The target is a reverse transcriptase/retrotransposon-derived protein with an RNase H-like domain, from Aspidochirotida, and the sequence may cover just one domain.

Target sequence: MPKPTDIAAVQRFVGMVKYLSKFLPSLSDTCEPIRRLTHKDAKWSWGQDQDAAFKEVKRSVSSTPVLKYFDPQSETEGQGDASEKGIGFTLMQQGQPVTFSSRALTTAETRYSQIEKELLALIFGLEQNHQFTYGRKIKLWTDHKPLVSISKKQITTAPKRLQRLLLRLVQYDVDIV

Starting minibinder: EEFKSPEDVFEAILAAIFSGKTVEIPVREYDEDAGEYIDYTIRFDYDKETDTSTLTIISESRQ

Co-folded model of the target and the binder:
Amino acid sequence: MPKPTDIAAVQRFVGMVKYLSKFLPSLSDTCEPIRRLTHKDAKWSWGQDQDAAFKEVKRSVSSTPVLKYFDPQSETEGQGDASEKGIGFTLMQQGQPVTFSSRALTTAETRYSQIEKELLALIFGLEQNHQFTYGRKIKLWTDHKPLVSISKKQITTAPKRLQRLLLRLVQYDVDIV
Amino acid sequence: EEFKSPEDVFEAILAAIFSGKTVEIPVREYDEDAGEYIDYTIRFDYDKETDTSTLTIISESRQ
């Protein structure tokens, strides 16, 4: 199994940790030495701590992942996540993940406000999963409750960047909660 | 296609994530509640142009 060779590889790993934790609930703690490489001031250094974390993960895995195959007859939900450096989205049916998507934020996007990043995560998820989200009602969960009230206001009353993001949402039939 | 153990499935997904390569991984799982096997294929997809990673199931059957 190849080791990561750069920060981009580790950032992909960090973005997928929520899914990978289904194999190993302690994954985030076990892989803290690897996650540390993504910190702003960290020097890239793949050493013995990272190798030990890798080996411990392999030793400890005891279950298979649970993903649900998409069912057109089931209610569809989504949850977005945003951090300082990345966004992720989980499409769900019946409490089980159907897809999981993530990407790093661009440099400009890292400077967005928290509400803009949370909205971007929802839009990212809808657009990435267009085949599942277009033409059906989607319930979207957010940890950022001010986003719920802003989604109910007229688009023209929002700051310009929020307006652009809200316009991308219009083609989908969503209920942000 | 060879079905993988949970450890091998995890390692395959992790290797794909680190290398940034799209892969398809066949999995067989026993559903003890239903008393049957579930065969499914997990796809990890990486789009280099958008730096977007996606994990999904692209097929499933029960036995």

Every structure and binding outcome here is a computer prediction, and none has been measured in the laboratory.

What does E7A/D51E do to the starting binder? Its helix residue Glu7 rests against the target's Lys58, while its strand residue Asp51 grazes the target's Arg12 and residues 102–104.

Result: The variant ranks about the same, so the starting binder remains the working design. Ala7 only brushes the target's Lys58 and Val61, and Glu51 stays at the fringe. Neither original side chain seems essential here.

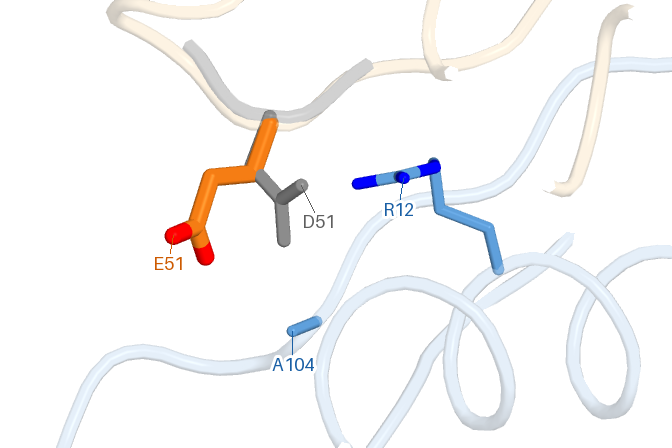
D51E near the target's Arg12 and Ala104, with the old side chain in gray, the new in orange and target residues in blue. Here and below, any dashes link polar atoms that lie close in one sampled model; the text goes by what most predictions agree on, which may be fewer bonds.

How does L14V/L55N fare? The binder's Leu14 lies against the target's Met1, Phe13 and Phe54. Leu55, in the binder's third strand, touches target Met16 and Tyr19 and hydrogen-bonds to Phe100, backbone to backbone.

Result: It ranks worse and is dropped. Val14 still reaches both phenylalanines, and Asn55 keeps the backbone bond but leaves Met16 and Tyr19. A smaller residue and a polar one probably cover these greasy surfaces less well.

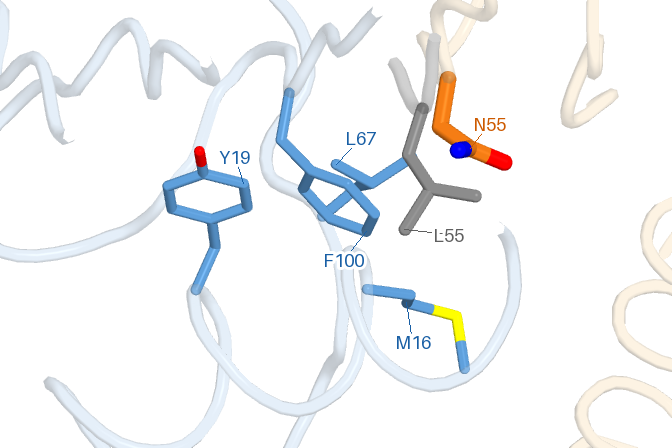
L55N with the target's Met16, Tyr19, Leu67 and Phe100.

What about F10L/S53Y/I57N? The binder's Phe10 contacts the target's Leu20, Phe23, Val57 and Val61. Ser53 pairs its backbone with target Ser102, and Ile57 sits against target Leu67 and Tyr69.

Result: This variant is expected to be a stronger binder and becomes the working design. Tyr53 keeps the pairing, lies against the target's Arg12, Met16, Phe100 and Ser102, and hydrogen-bonds to the backbone of Arg12 and Met16. Asn57 adds a bond to the backbone of target Leu67, and binder Asp51 forms a salt bridge with Arg12. Leu10 retains only Val61. The gains plausibly outweigh that loss, though no mutation can be credited alone.

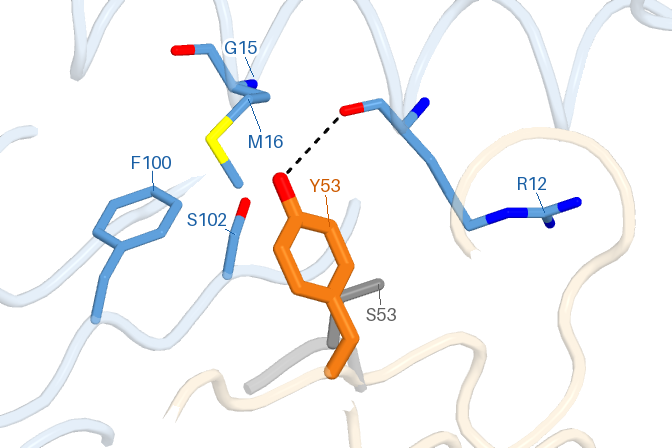
S53Y among the target's Arg12, Gly15, Met16, Phe100 and Ser102.

Where does F18L/Y53V lead? The binder's Phe18 nestles among the target's Pro4, Ala9, Phe13 and Phe54, while Tyr53 reaches Arg12 and Met16.

Result: The variant ranks far worse. Leu18 keeps most of those neighbors, but Val53 holds only Ser102, and the binder's Tyr46 and Asp51 lose their bonds to target Arg12. Losing the tyrosine's reach may undo this polar network.

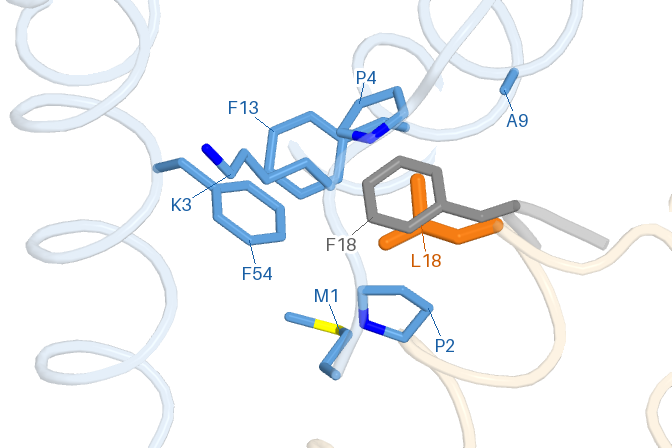
F18L with the target's Pro4, Ala9, Phe13 and Phe54.

And if the pair is E7I/F18L? Binder Glu7 now just skims the target's Ser62, and Phe18 occupies the same hydrophobic patch.

Result: A much weaker binder is expected, and no reliable placement on the target emerges. Two setbacks now share F18L, suggesting that the aromatic ring matters, although neither isolates it.

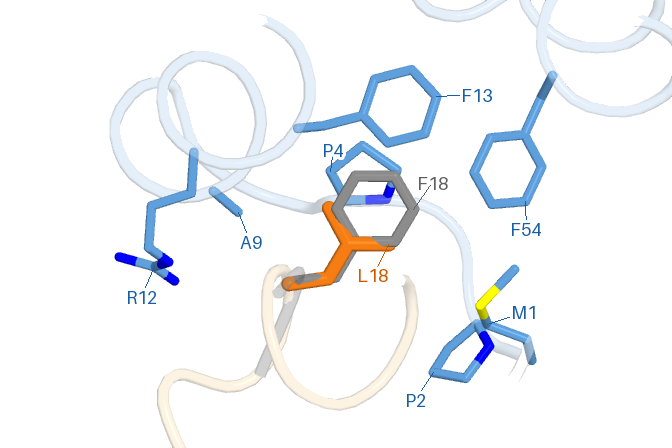
F18L beside the target's Pro4, Ala9, Arg12, Phe13 and Phe54.

What follows from L55Q/S59A? The binder's Leu55 touches target Met16 and pairs with Phe100, while Ser59 scarcely meets target Tyr69.

Result: It ranks far worse, with no dependable bound structure. As with asparagine earlier, a polar amide at 55 may be a poor partner for methionine.

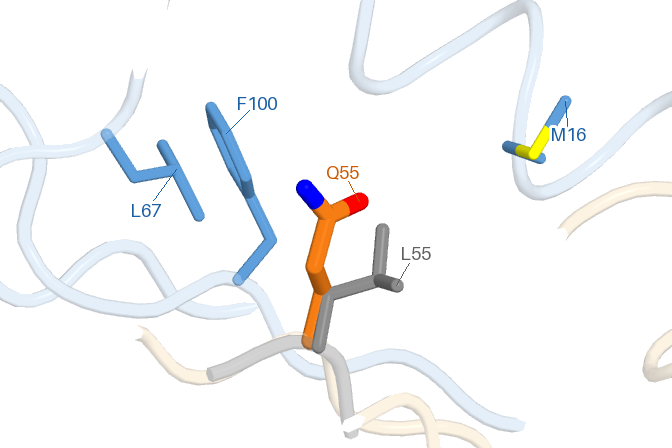
L55Q near the target's Met16, Leu67 and Phe100.

How does the binder respond to Y46F/L55Y? Its Tyr46, in the second strand, leans on and hydrogen-bonds to the target's Arg12, and Leu55 lies against Met16.

Result: The ranking falls steeply, and the binder's position becomes uncertain. Phenylalanine lacks the bonding hydroxyl, and tyrosine may be too bulky for position 55. Either could be responsible.

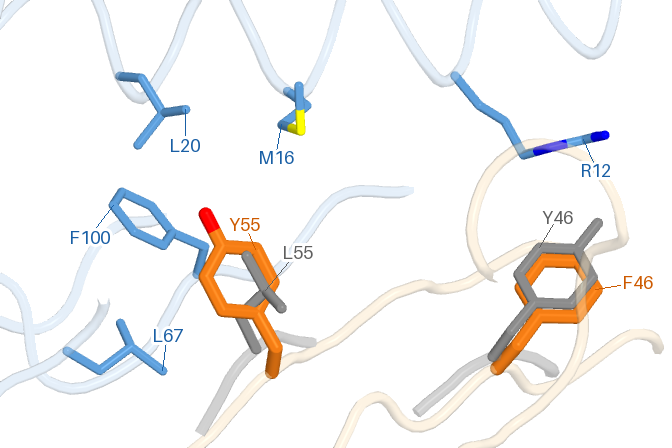
Y46F/L55Y with the target's Arg12, Met16, Leu20, Leu67 and Phe100.

What does E1M/L10F bring? The binder's Glu1, at its loose end, has no lasting target contact, and Leu10 touches only target Val61.

Result: The variant ranks better and is the new working design. The restored Phe10 spans the target's Met16, Leu20 and Val61, while binder Met1 makes no steady contact. The larger ring filling a hydrophobic surface is the likelier explanation.

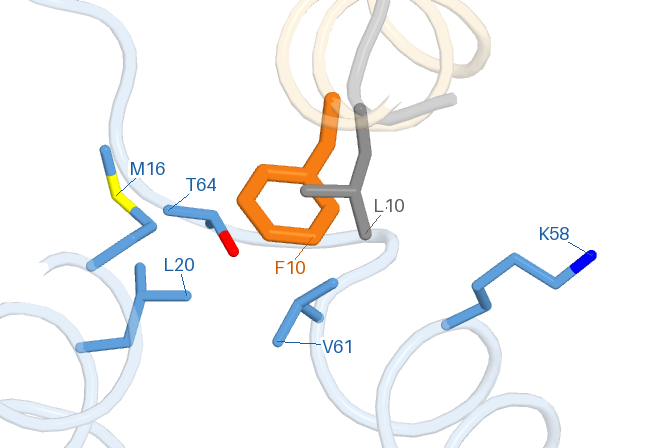
L10F among the target's Met16, Leu20, Lys58, Val61 and Thr64.

What happens with E7F/F18E? Binder Glu7 grazes target Ser62, and Phe18 contacts the target's Lys3, Pro4, Phe13 and Phe54.

Result: This is expected to be a far weaker binder, and it shifts on the target. Glu18 holds no steady contact, Phe7 meets the target's Met1, Met16 and Val61, and binder Leu14 leaves Phe13 for Tyr19. A charge replacing the ring probably unseats the helix.

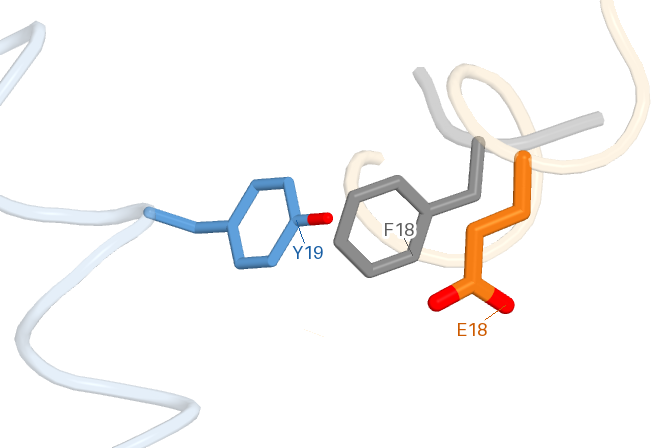
F18E and the target's Tyr19, with the old binder laid onto the new pose.

How about E7F/E29Q? Glu7 is at the interface's edge by target Ser62, and Glu29, in the binder's first strand, has no stable target partner.

Result: It ranks far worse. Phe7 settles against Ser62, Gln29 remains unengaged, and binder Tyr53 loses its packing against target Met16. These small changes do not explain so large a drop.

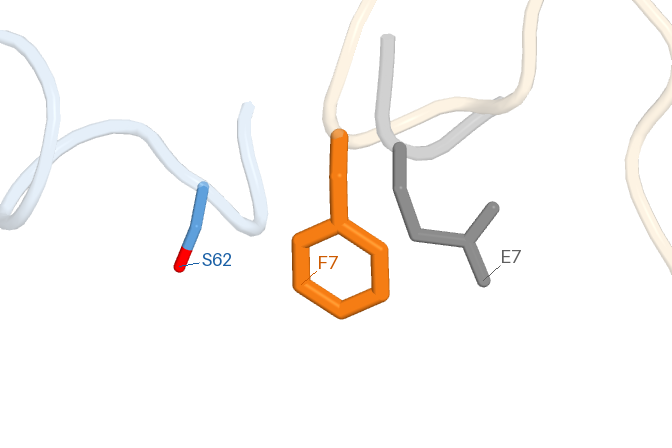
E7F beside the target's Ser62.

What is the effect of F18L/Y53N? The binder's Phe18 sits by the target's Phe13 and Phe54, and Tyr53 lies across Arg12, Met16 and Phe100.

Result: Much weaker binding is predicted. Leu18 merely brushes Arg12, Asn53 bonds only with target Ser102, and binder Tyr46 lets go of Arg12. Shrinking both aromatic residues appears to loosen the hold on the target's helix.

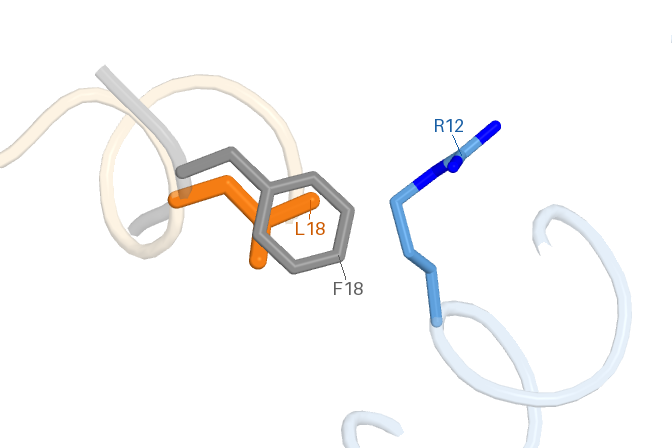
F18L and the target's Arg12, with the old binder laid onto the new pose.

Where does E7Y/L14Y rank? Binder Glu7 hardly touches target Ser62, whereas Leu14 is surrounded by the target's Met1, Phe13, Phe54 and Lys58.

Result: It ranks far worse and cannot be placed with confidence. Tyrosine may crowd the space that leucine fits, though the mutation at 7 could also contribute.

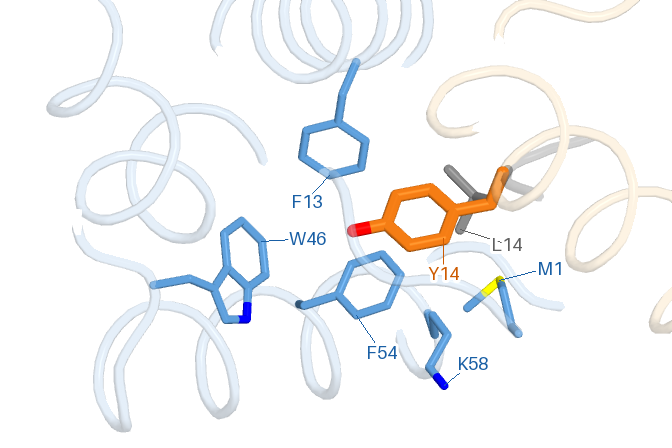
L14Y by the target's Met1, Phe13, Trp46, Phe54 and Lys58, with the variant laid onto the earlier pose.

What comes of P6I/E7F/E29Q? The binder's Pro6, early in its helix, and Glu29 lack steady target contacts, and Glu7 skims target Ser62.

Result: A far weaker binder is expected, with no trustworthy arrangement of the complex. The old contacts offer little explanation, but every variant with a large hydrophobic or aromatic residue at 7 has fared badly.

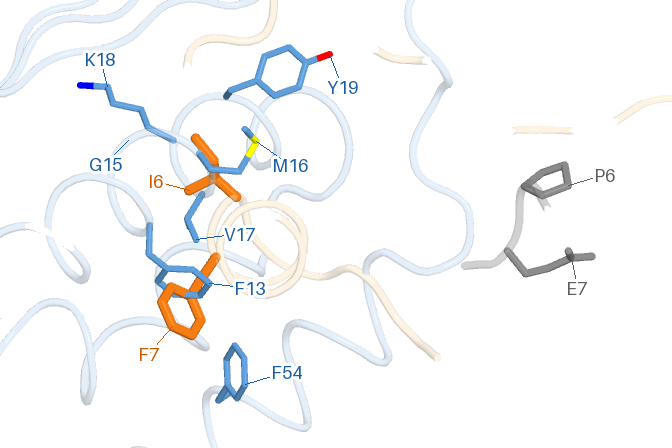
P6I/E7F with the target's Phe13, Met16, Tyr19 and Phe54, the variant laid onto the earlier pose.

What does the third strand make of L55P/N57A/S59G? The binder's Leu55 pairs with target Phe100, Asn57 bonds to the backbone of target Leu67, and Ser59 grazes Tyr69.

Result: The variant ranks far worse, its binding mode unresolved. Proline has no backbone NH for strand pairing, alanine cannot make asparagine's side-chain bond, and glycine adds flexibility. Together they probably disrupt the strand.

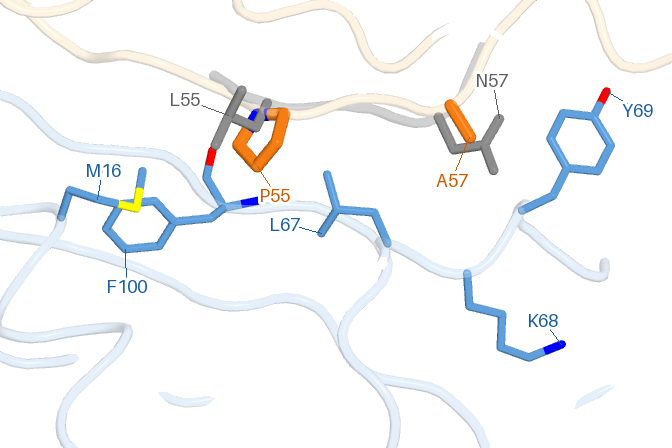
L55P/N57A with the target's Met16, Leu67, Tyr69 and Phe100, the variant laid onto the earlier pose.

How does T54D/S59T compare? Binder Thr54 hydrogen-bonds to the target's Ser101 and Gln128, while Ser59 lightly touches Tyr69.

Result: It is expected to be a much weaker binder, and no convincing complex forms. Aspartate favors strands less than threonine does and brings a charge in place of a hydroxyl, making it the likelier cause.

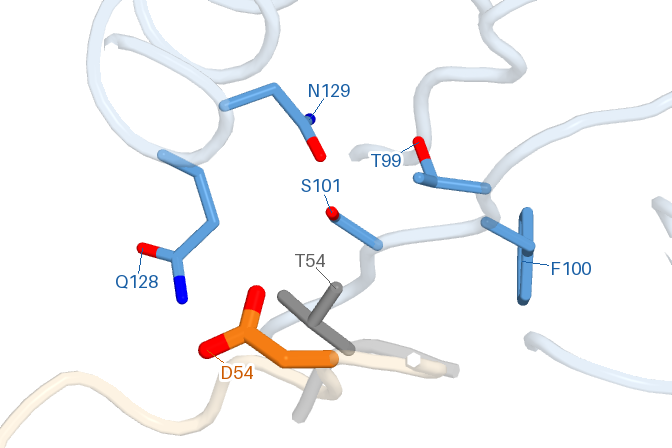
T54D near the target's Thr99, Ser101 and Gln128, with the variant laid onto the earlier pose.

What does I17W/Y46S do? The binder's Ile17 lies against the target's Arg12, Phe13 and Met16, with a backbone hydrogen bond to Arg12. Tyr46 also bonds to that arginine.

Result: This variant ranks far worse. Trp17 keeps the three neighbors but loses the bond, Ser46 makes no lasting contact, and binder Asp51 loses its salt bridge. Tryptophan's bulk, serine's short reach or both may disturb the network around Arg12.

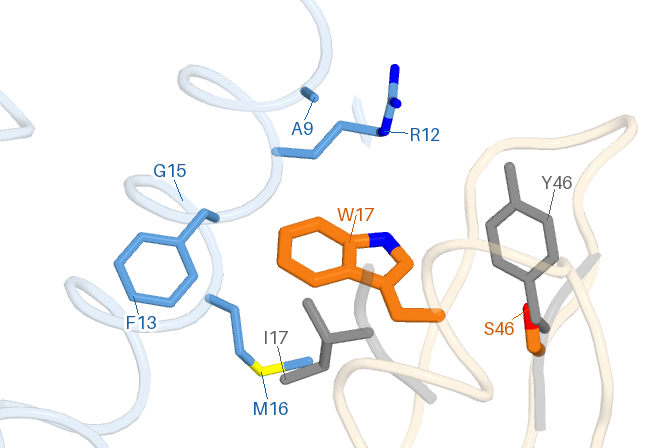
I17W/Y46S with the target's Arg12, Phe13 and Met16.

What about A15R/I42L? The binder's Ala15 just reaches the target's Met1 and Pro2, and Ile42, in the second strand, rests on target Leu67.

Result: Far weaker binding is expected, with no settled position on the target. Arginine may be too large here, or leucine may support the strand less well, but the contacts cannot decide this.

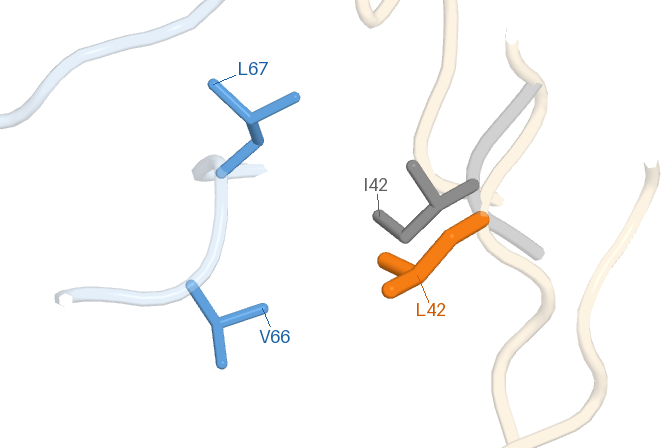
I42L by the target's Val66 and Leu67, with the variant laid onto the earlier pose.

How does I17M/E29Q turn out? Binder Ile17 touches the target's Arg12, Phe13 and Met16, and Glu29 has no steady partner.

Result: It ranks better and becomes the working design. Met17 keeps those neighbors and the backbone bond to Arg12, and Gln29 brushes target Val66. Binder Phe10 gains target Lys58, while Tyr46 no longer packs against Arg12. Flexible methionine may fit more comfortably, though the two mutations are not separated. This gain also points to Phe7, rather than Gln29, as the likelier trouble in E7F/E29Q.

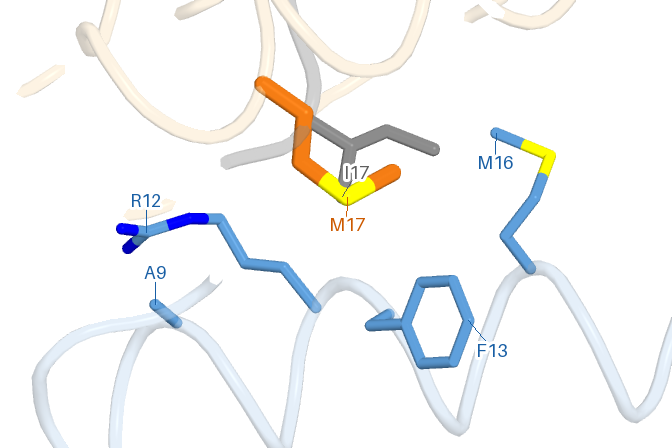
I17M among the target's Ala9, Arg12, Phe13 and Met16.

That design is the best overall. It carries E1M/I17M/E29Q/S53Y/I57N, ranks far better than the start and has a confidently predicted interface.

Final sequence: MEFKSPEDVFEAILAAMFSGKTVEIPVRQYDEDAGEYIDYTIRFDYDKETDTYTLTNISESRQ

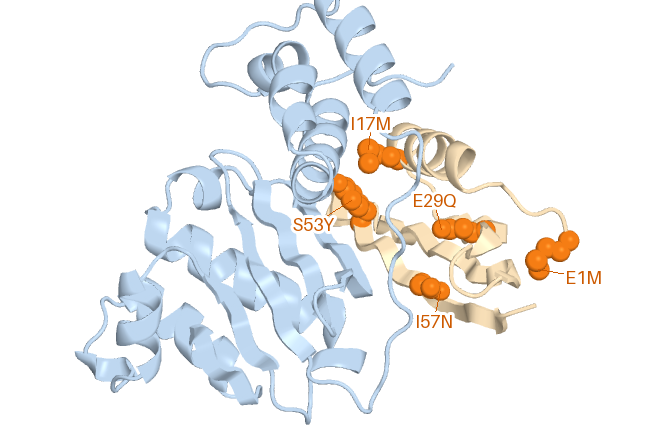
The final complex, with the target in pale blue, the binder in pale orange and side chains that differ from the start as orange spheres.

So what does this target want? The predictions favor a hydrophobic helix face on the binder: Phe10 against the target's Leu20, Val57 and Val61, medium-sized Leu14 and aromatic Phe18 against Phe13 and Phe54, and flexible Met17 against Arg12, Phe13 and Met16.

They also favor a binder strand paired with the target's Phe100 and Ser102. It carries Tyr53 reaching Arg12 and Met16, Thr54 bonding to Ser101 and Gln128, aliphatic Leu55 on Met16, and Asn57 bonding to the backbone of Leu67. The binder's Asp51 and Tyr46 are worth keeping around target Arg12.

Since mutations always come in groups, the cautions are inferences. In the binder, the predictions argue against losing the rings at 18 and 53, placing polar residues or proline at 55, charging position 54, and adding bulk at 7, 14 or 15 or tryptophan at 17.